A binder for this site on archaeal small ribosomal subunit protein uS8 faces a mixed surface. Exposed nonpolar side chains lie near charged groups and open stretches of backbone, so covering the greasy parts risks stripping water from polar atoms that then need new partners.

Target sequence: MTIITLNDALSTIKNYEVLGKEGCAIRPSSKLLIEVLKIFQKNNYIGDFEVIETVPGGEIKINLAHRINNCGVVKPRFYAKNNALMQWEMRYLPSMNFGLLVISTSKGIMTHKEAKENNLGGTLLAYIY

Starting minibinder, 63 residues: DPDDEGLSPEQRHFRRMARQIMRNLYRPFREAVRAGDKKRAKLFARRIKENPEELGKAWLALQ

Backbone model:
């Protein structure tokens, strides 16, 4: 997995949101990044995004919705048991139910709320709020 | 009214993070107003308004 590439992408998104830009382009693309962006989009943190494969290494163009206060990768990569998800929520997010954590589980990449509902643990990837 | 000494660890954490969020919103807002950039000022004013009121209170208490 390309955790360094994810870190660079989320830093770019955060910086463009602080600047108030309407969109950003991320290169290269990756499967991990695309899955994280799907979660951000589903949860209304970003608008639509487009994967452009004609660019070497791929490119993702993202419409920014001006709804991100902060985002980043979780470092170091921790495995979180289901019953410890609240502790991680309290560490990375401002409060309960303010933002979300992105977690890689045996059932796929999902939010901490989805993981909790399915009695799953997983590796923490990213936070956003 | 209340100070940090009466806050739970969770409340203290929230205040710390809220101040960080509001710095990233109020500073660009104030800069846009000073520069006469009305479009940008409106953008950041809307972003501030769309956050929970508790974030603004934490920032104002710091000022």
């Amino acid at each position: 997995m390309t955790i360094i590439t994810l870190n660079d992408a989320l830093s770019t998104i955060k910086n463009y949101e602080v600047l108030g830009k309407e969109g950003c382009a991320i290169r290269p693309s990756s499967k991990l990044l695309i899955e994280v962006l799907k979660i951000f989009q589903k949860n209304n943190y970003i608008g639509d995004f487009e994967v452009i494969e004609t660019v070497p290494g791929g490119e993702i163009k993202i419409n920014l919705a001006h709804r991100i206060n902060n985002c980043g990768v979780v470092k170091p990569r921790f495995y979180a048991k289901n019953n410890a998800l609240m502790q991680w929520e309290m560490r990375y997010l401002p409060s309960m139910n303010f933002g979300l954590l992105v977690i890689s589980t045996s059932k796929g990449i999902m939010t901490h709320k989805e993981a909790k509902e399915n009695n799953l643990g997983g590796t923490l990837l990213a936070y956003i709020y | 009214d209340p100070d940090d000494e009466g806050l739970s660890p969770e409340q203290r954490h929230f205040r710390r993070m809220a101040r960080q969020i509001m710095r990233n919103l109020y500073r660009p807002f104030r800069e846009a107003v000073r520069a006469g950039d009305k479009k940008r000022a409106k953008l950041f004013a809307r972003r501030i308004k769309e956050n929970p009121e508790e974030l603004g209170k934490a920032w104002l208490a710091l000022q």

All structures and effects on binding described here come from computer prediction, and none from experiment. Each mutant is made from the best design so far and compared with it.

## Methionine in place of Ile21

Ile21, in the binder's first helix, rests against the target's Asn69 and Tyr129. With methionine there, the design is a much poorer predicted binder. No reliable bound arrangement emerges, so a need for isoleucine's compact shape is only a guess.

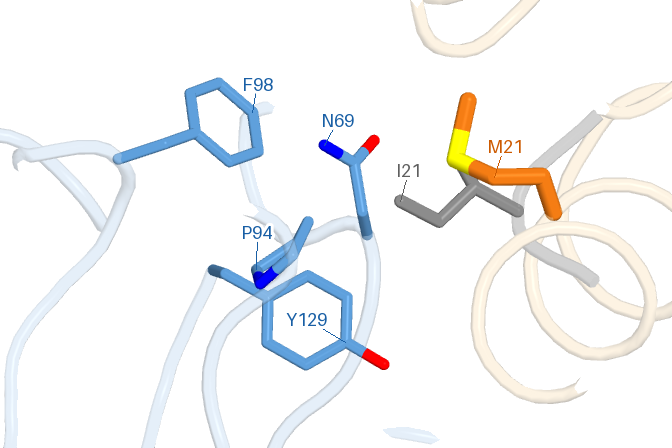
Methionine (orange) in place of Ile21 (gray), with target residues Asn69, Pro94, Phe98 and Tyr129 in blue. Throughout, dashed lines are the polar contacts of just the one model drawn; the text counts only contacts that most of the models share.

## Leucine in place of Glu10

Glu10, also in the first helix, lies against the target's Met90. Leucine here is predicted to be deleterious. A nonpolar side chain might seem to suit a methionine neighbour, but the modelled complex is too uncertain to explain the result.

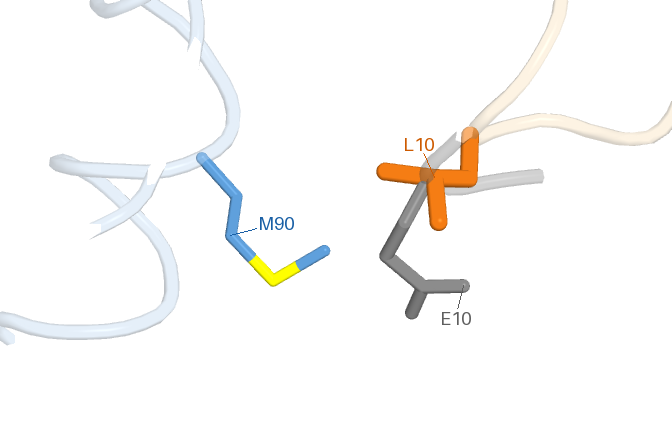
Leucine in place of Glu10, beside target Met90.

## Methionine in place of Glu10

This mutation puts a longer, unbranched nonpolar chain at the position touching target Met90. The mutant is a much poorer predicted binder and cannot be placed reliably. Glutamate may help the starting design through its charge or its effect on the helix.

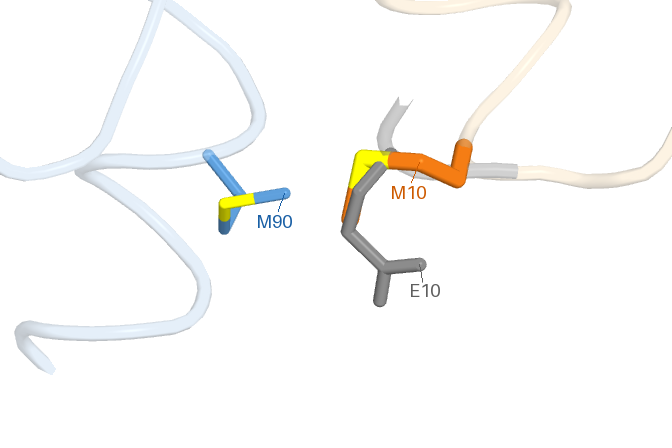
Methionine in place of Glu10, beside target Met90.

## Arginine in place of Tyr26

Tyr26, in the first helix, makes no lasting contact with the target. Arginine is predicted to be strongly beneficial, and it is carried forward.

Arg26 has no lasting contact either, but the interface shifts. The binder's Lys39 gains a salt bridge to target Glu22, while its Ile21 and Pro28 reach target Phe98 and Val18, respectively. Binder Arg40 and Arg47 lose hydrogen bonds to the target backbone at Leu19 and Glu17, and binder Phe44 leaves target Gly20. The benefit seems indirect, perhaps arising from how the helices settle together.

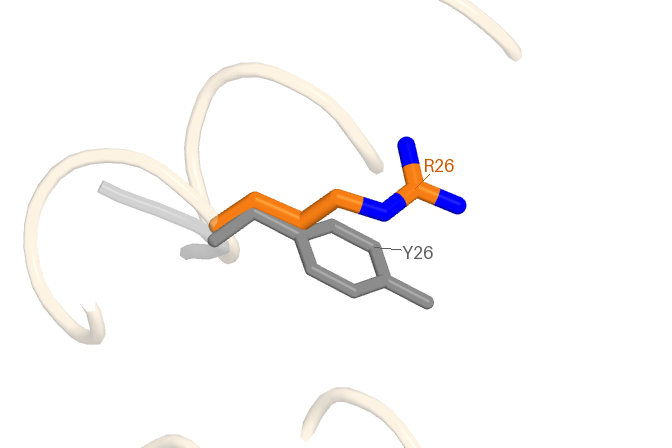
Arginine in place of Tyr26, with no target residue near enough to draw.

## Methionine in place of Leu43

From the second helix, Leu43 touches the target's Gly20 and His66. Methionine makes a much poorer predicted binder. It keeps only the His66 contact, and binder Arg47 loses a salt bridge to target Glu17, although binder Arg40 regains its bond to the target's Leu19 backbone. Branched leucine probably fills the space between the two target loops better.

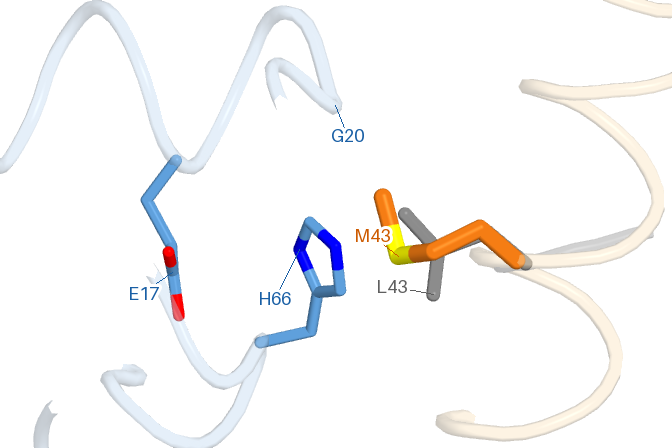
Methionine in place of Leu43, with target Glu17, Gly20 and His66.

## Asparagine in place of Phe14

Phe14, in the first helix, sits against the target's Pro94. The mutation is predicted to be deleterious. Asparagine touches target Ser95 instead, binder His13 loses its packing against target Met90 and Pro94, and binder Ile21 trades target Phe98 for Pro94. Aromatic rings pair well with proline, and a small amide is probably a weak substitute.

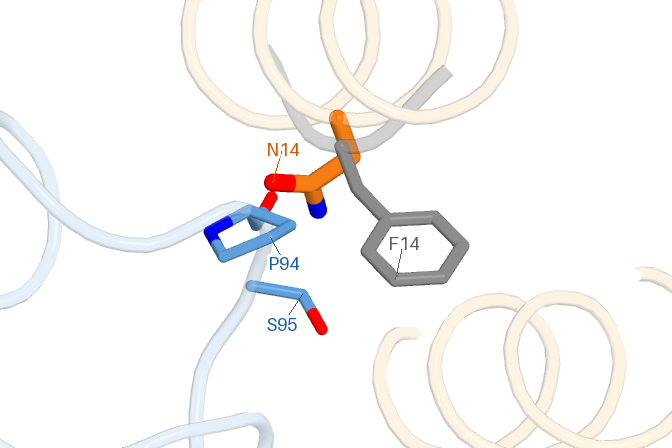
Asparagine in place of Phe14, with target Pro94 and Ser95.

## Isoleucine in place of Arg40

Arg40, in the second helix, hydrogen-bonds to the target's Val18 backbone and leans on its Leu19. The isoleucine mutant is a poorer predicted binder. The new side chain touches only target Gly20, and binder Pro28 parts from target Val18. The likely cost is arginine's reach and hydrogen-bonding tip.

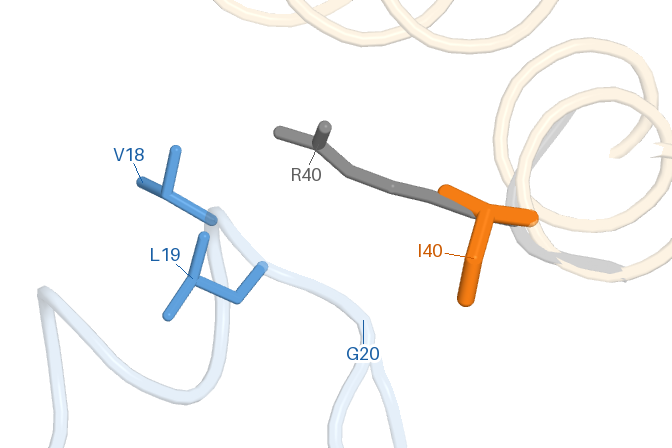
Isoleucine in place of Arg40, with target Val18, Leu19 and Gly20.

## Alanine in place of Glu5

Glu5 lies in a binder loop with no persistent target partner. Alanine is predicted to be neutral and is not kept. It also stays clear of the target, which suggests that this side chain matters little to the interface.

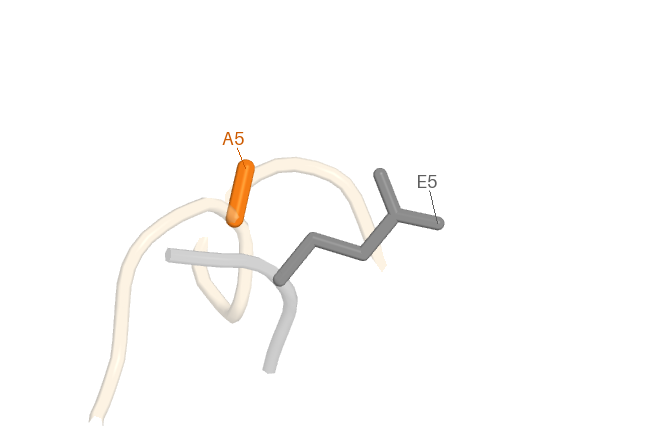
Alanine in place of Glu5, with no target residue near enough to draw.

## Histidine in place of Arg47

Arg47, in the second helix, forms a salt bridge with target Glu17. It also hydrogen-bonds to the target's Asn69 and the backbone of its His66 and Ile68, while lying against His66. Histidine is predicted to be strongly deleterious. The binder's position becomes uncertain, plausibly because a short, mostly uncharged ring cannot span this polar site.

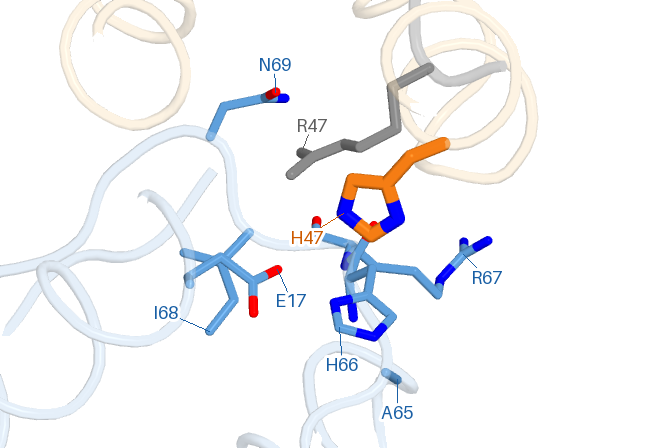
Histidine in place of Arg47, overlaid on the earlier design's pose, with target Glu17 and Ala65 through Asn69.

## Isoleucine in place of Glu10

In the best design so far, Glu10 still touches target Met90. Isoleucine is predicted to be neutral, so glutamate stays. The Met90 contact survives, suggesting that charge is dispensable here. Leucine and methionine were tried without binder Arg26, so the contrast could reflect either shape or background.

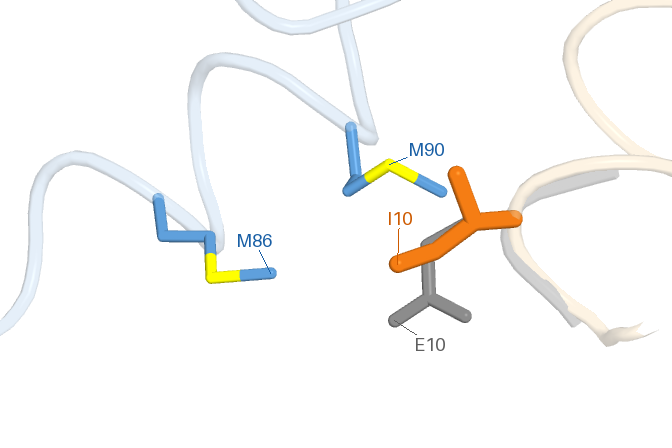
Isoleucine in place of Glu10, with target Met86 and Met90.

## Glutamine in place of Arg40

An uncharged amide replaces the arginine that engages the target's Val18 backbone and Leu19. The result is a much poorer predicted binder. Glutamine bonds to the Leu19 backbone instead, and binder Pro28 and Phe44 both leave target Val18, with Phe44 moving to target Gly20. A hydrogen bond alone appears insufficient, so length or positive charge may matter.

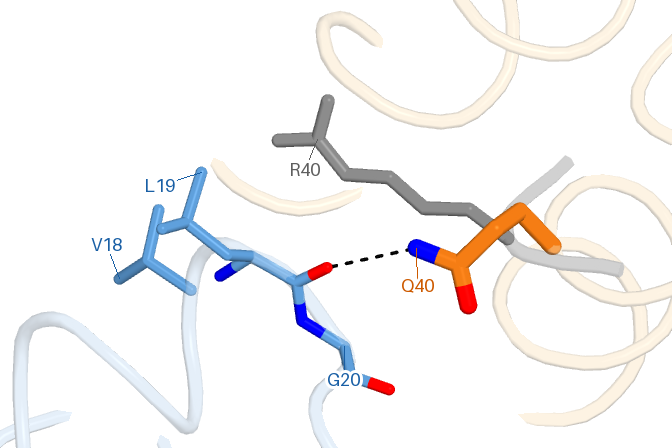
Glutamine in place of Arg40, with target Val18, Leu19 and Gly20.

## Phenylalanine in place of Ile21

Ile21 now contacts the target's Asn69, Phe98 and Tyr129. Phenylalanine is predicted to be strongly deleterious. The ring keeps these partners and adds target Pro94, but binder Arg47 loses its salt bridge to target Glu17. Together with the methionine result, this suggests that compact shape matters more here than added contact.

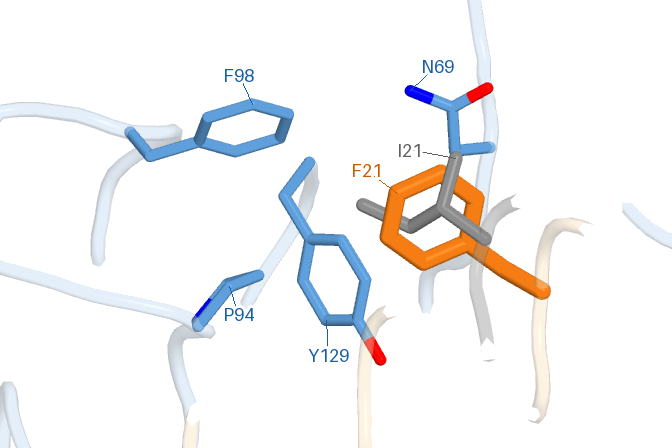
Phenylalanine in place of Ile21, with target Asn69, Pro94, Phe98 and Tyr129.

## Tyrosine in place of Arg47

Tyrosine takes the position that links the target's Glu17, His66, Ile68 and Asn69. This mutant is a much poorer predicted binder, with no dependable placement on the target. As with histidine, a rigid ring seems unable to stand in for a flexible, positively charged chain.

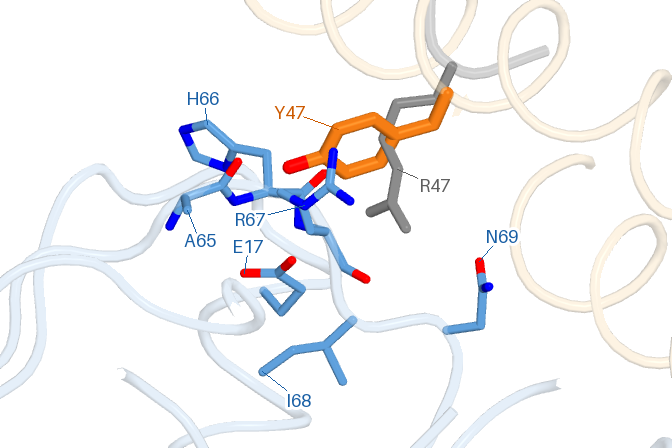
Tyrosine in place of Arg47, overlaid on the earlier design's pose, with target Glu17 and Ala65 through Asn69.

## Lysine in place of Arg47

Here an amine replaces the guanidinium group facing target Glu17, His66, Ile68 and Asn69. The mutation is predicted to be neutral and is not adopted. Lysine retains only the bond to the His66 backbone, and binder Asn51 loses its hydrogen bond to target Asn69. A long, positive side chain therefore appears more important than the full set of bonds.

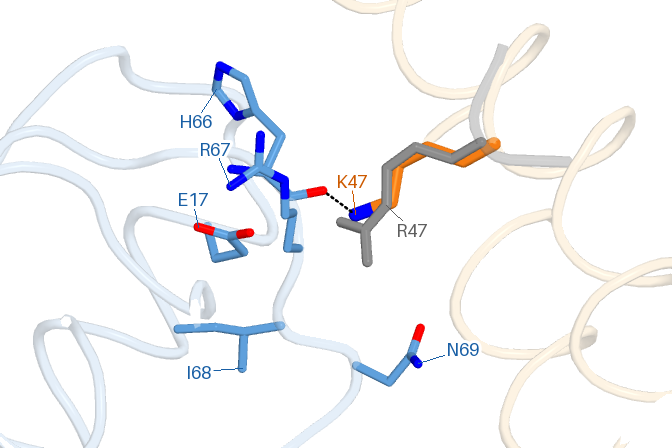
Lysine in place of Arg47, with target Glu17 and His66 through Asn69.

## Methionine in place of Leu55

Leu55, in the second helix, meets the target's Phe98. Methionine gives a comparable predicted binder, and leucine stays. The Phe98 contact persists, binder Glu54 also reaches that ring, and binder Arg40 adds a bond to the target's Leu19 backbone. Either nonpolar chain seems adequate.

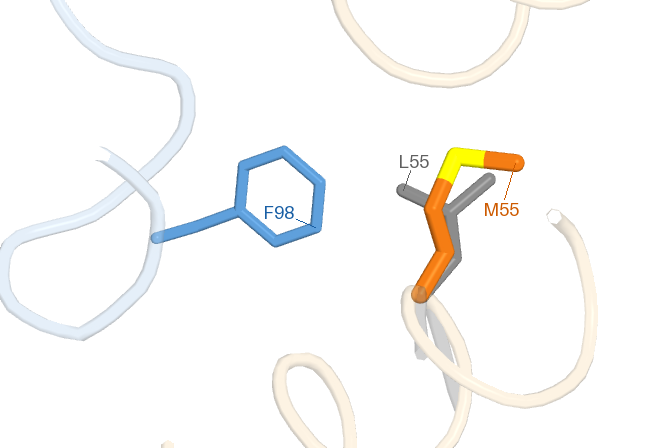
Methionine in place of Leu55, beside target Phe98.

## Alanine in place of Pro52

Pro52, in the second helix, touches target Phe98 in the starting design but has no lasting contact in the best design so far. The alanine mutant is a better predicted binder and is carried forward along with Arg26.

Alanine also lacks a lasting contact. Binder Arg40 gains a bond to the target's Leu19 backbone, while binder Ile21, Pro28 and Arg47 lose their respective links to target Phe98, Val18 and Glu17. These changes do not readily explain the gain. Alanine may steady the helix by supplying the backbone amide hydrogen that proline lacks.

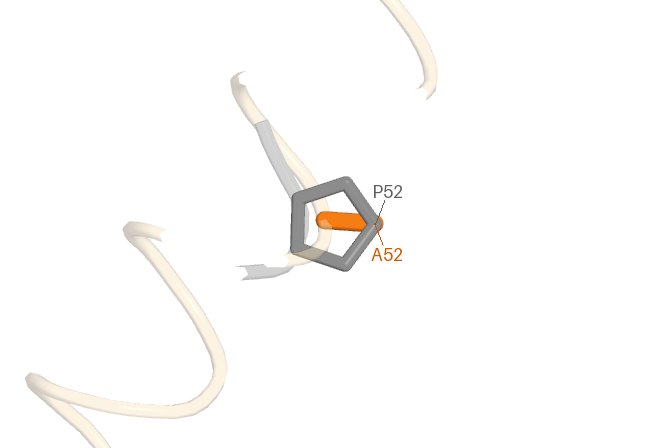
Alanine in place of Pro52, with no target residue near enough to draw.

## Tyrosine in place of Arg40

Arg40 now bonds to the target backbone at both Val18 and Leu19 and rests against Leu19. Tyrosine is predicted to be deleterious. It only grazes target Leu19 and Gly20, binder Phe44 leaves target Val18, and binder Arg47 loses its bond to target Asn69. New contacts from binder Ile21 and Ala58 to target Phe98, and from binder Leu62 to target Ser95, apparently cannot compensate.

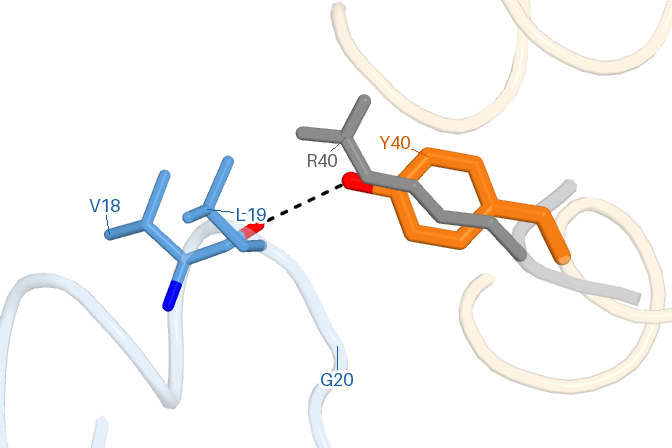
Tyrosine in place of Arg40, with target Val18, Leu19 and Gly20.

## Leucine in place of Met17

Met17, in the first helix, lies among the target's Leu93, Pro94 and Tyr129. Leucine yields a much poorer predicted binder. There is no trustworthy complex to inspect, but slender methionine may fit where a shorter, branched chain cannot.

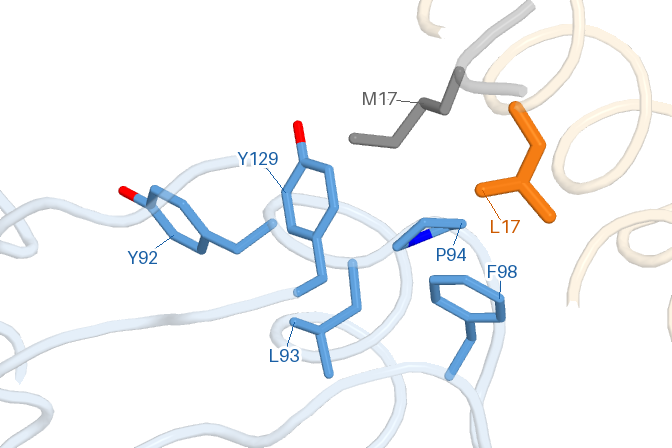
Leucine in place of Met17, overlaid on the earlier design's pose, with target Tyr92, Leu93, Pro94, Phe98 and Tyr129.

## What the predictions favor

The best design overall has arginine in place of Tyr26 and alanine in place of Pro52. It is a much better predicted binder than the start, with a confidently modelled interface.

Final sequence: DPDDEGLSPEQRHFRRMARQIMRNLRRPFREAVRAGDKKRAKLFARRIKENAEELGKAWLALQ

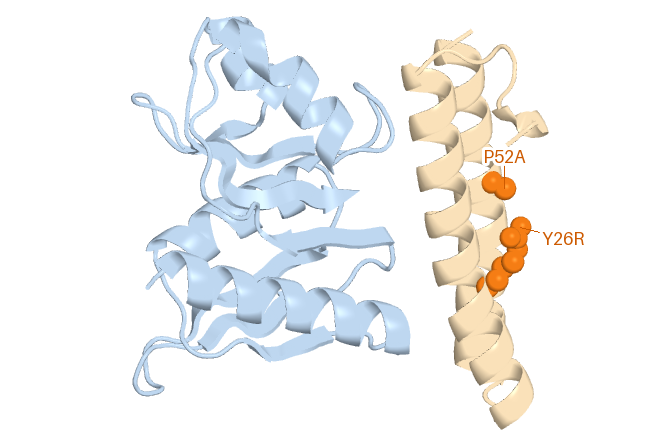
The final complex, with the target in pale blue, the binder in pale orange, and binder Arg26 and Ala52 as orange spheres.

On the binder's first helix, the predictions favor nonpolar side chains of particular shapes: aromatic Phe14 against target Pro94, unbranched Met17 among target Leu93, Pro94 and Tyr129, and compact Ile21 against target Asn69 and Tyr129. Binder His13 bonds to the target backbone at Met90 and Leu93, but remains untested.

On the second helix, they favor long, positive side chains facing the target backbone: arginine at 40 beside target Val18 and Leu19, and arginine or lysine at 47 beside target His66. Between them, binder Leu43 spans target Gly20 and His66, while binder position 55 accepts leucine or methionine against target Phe98.

The predictions argue against rings at binder position 47, uncharged replacements at 40, a small polar residue at 14, and assuming that nonpolar residues are interchangeable at 17, 21 or 43. They favor preserving these contact residues alongside Arg26 and Ala52, which appear to help from outside the interface.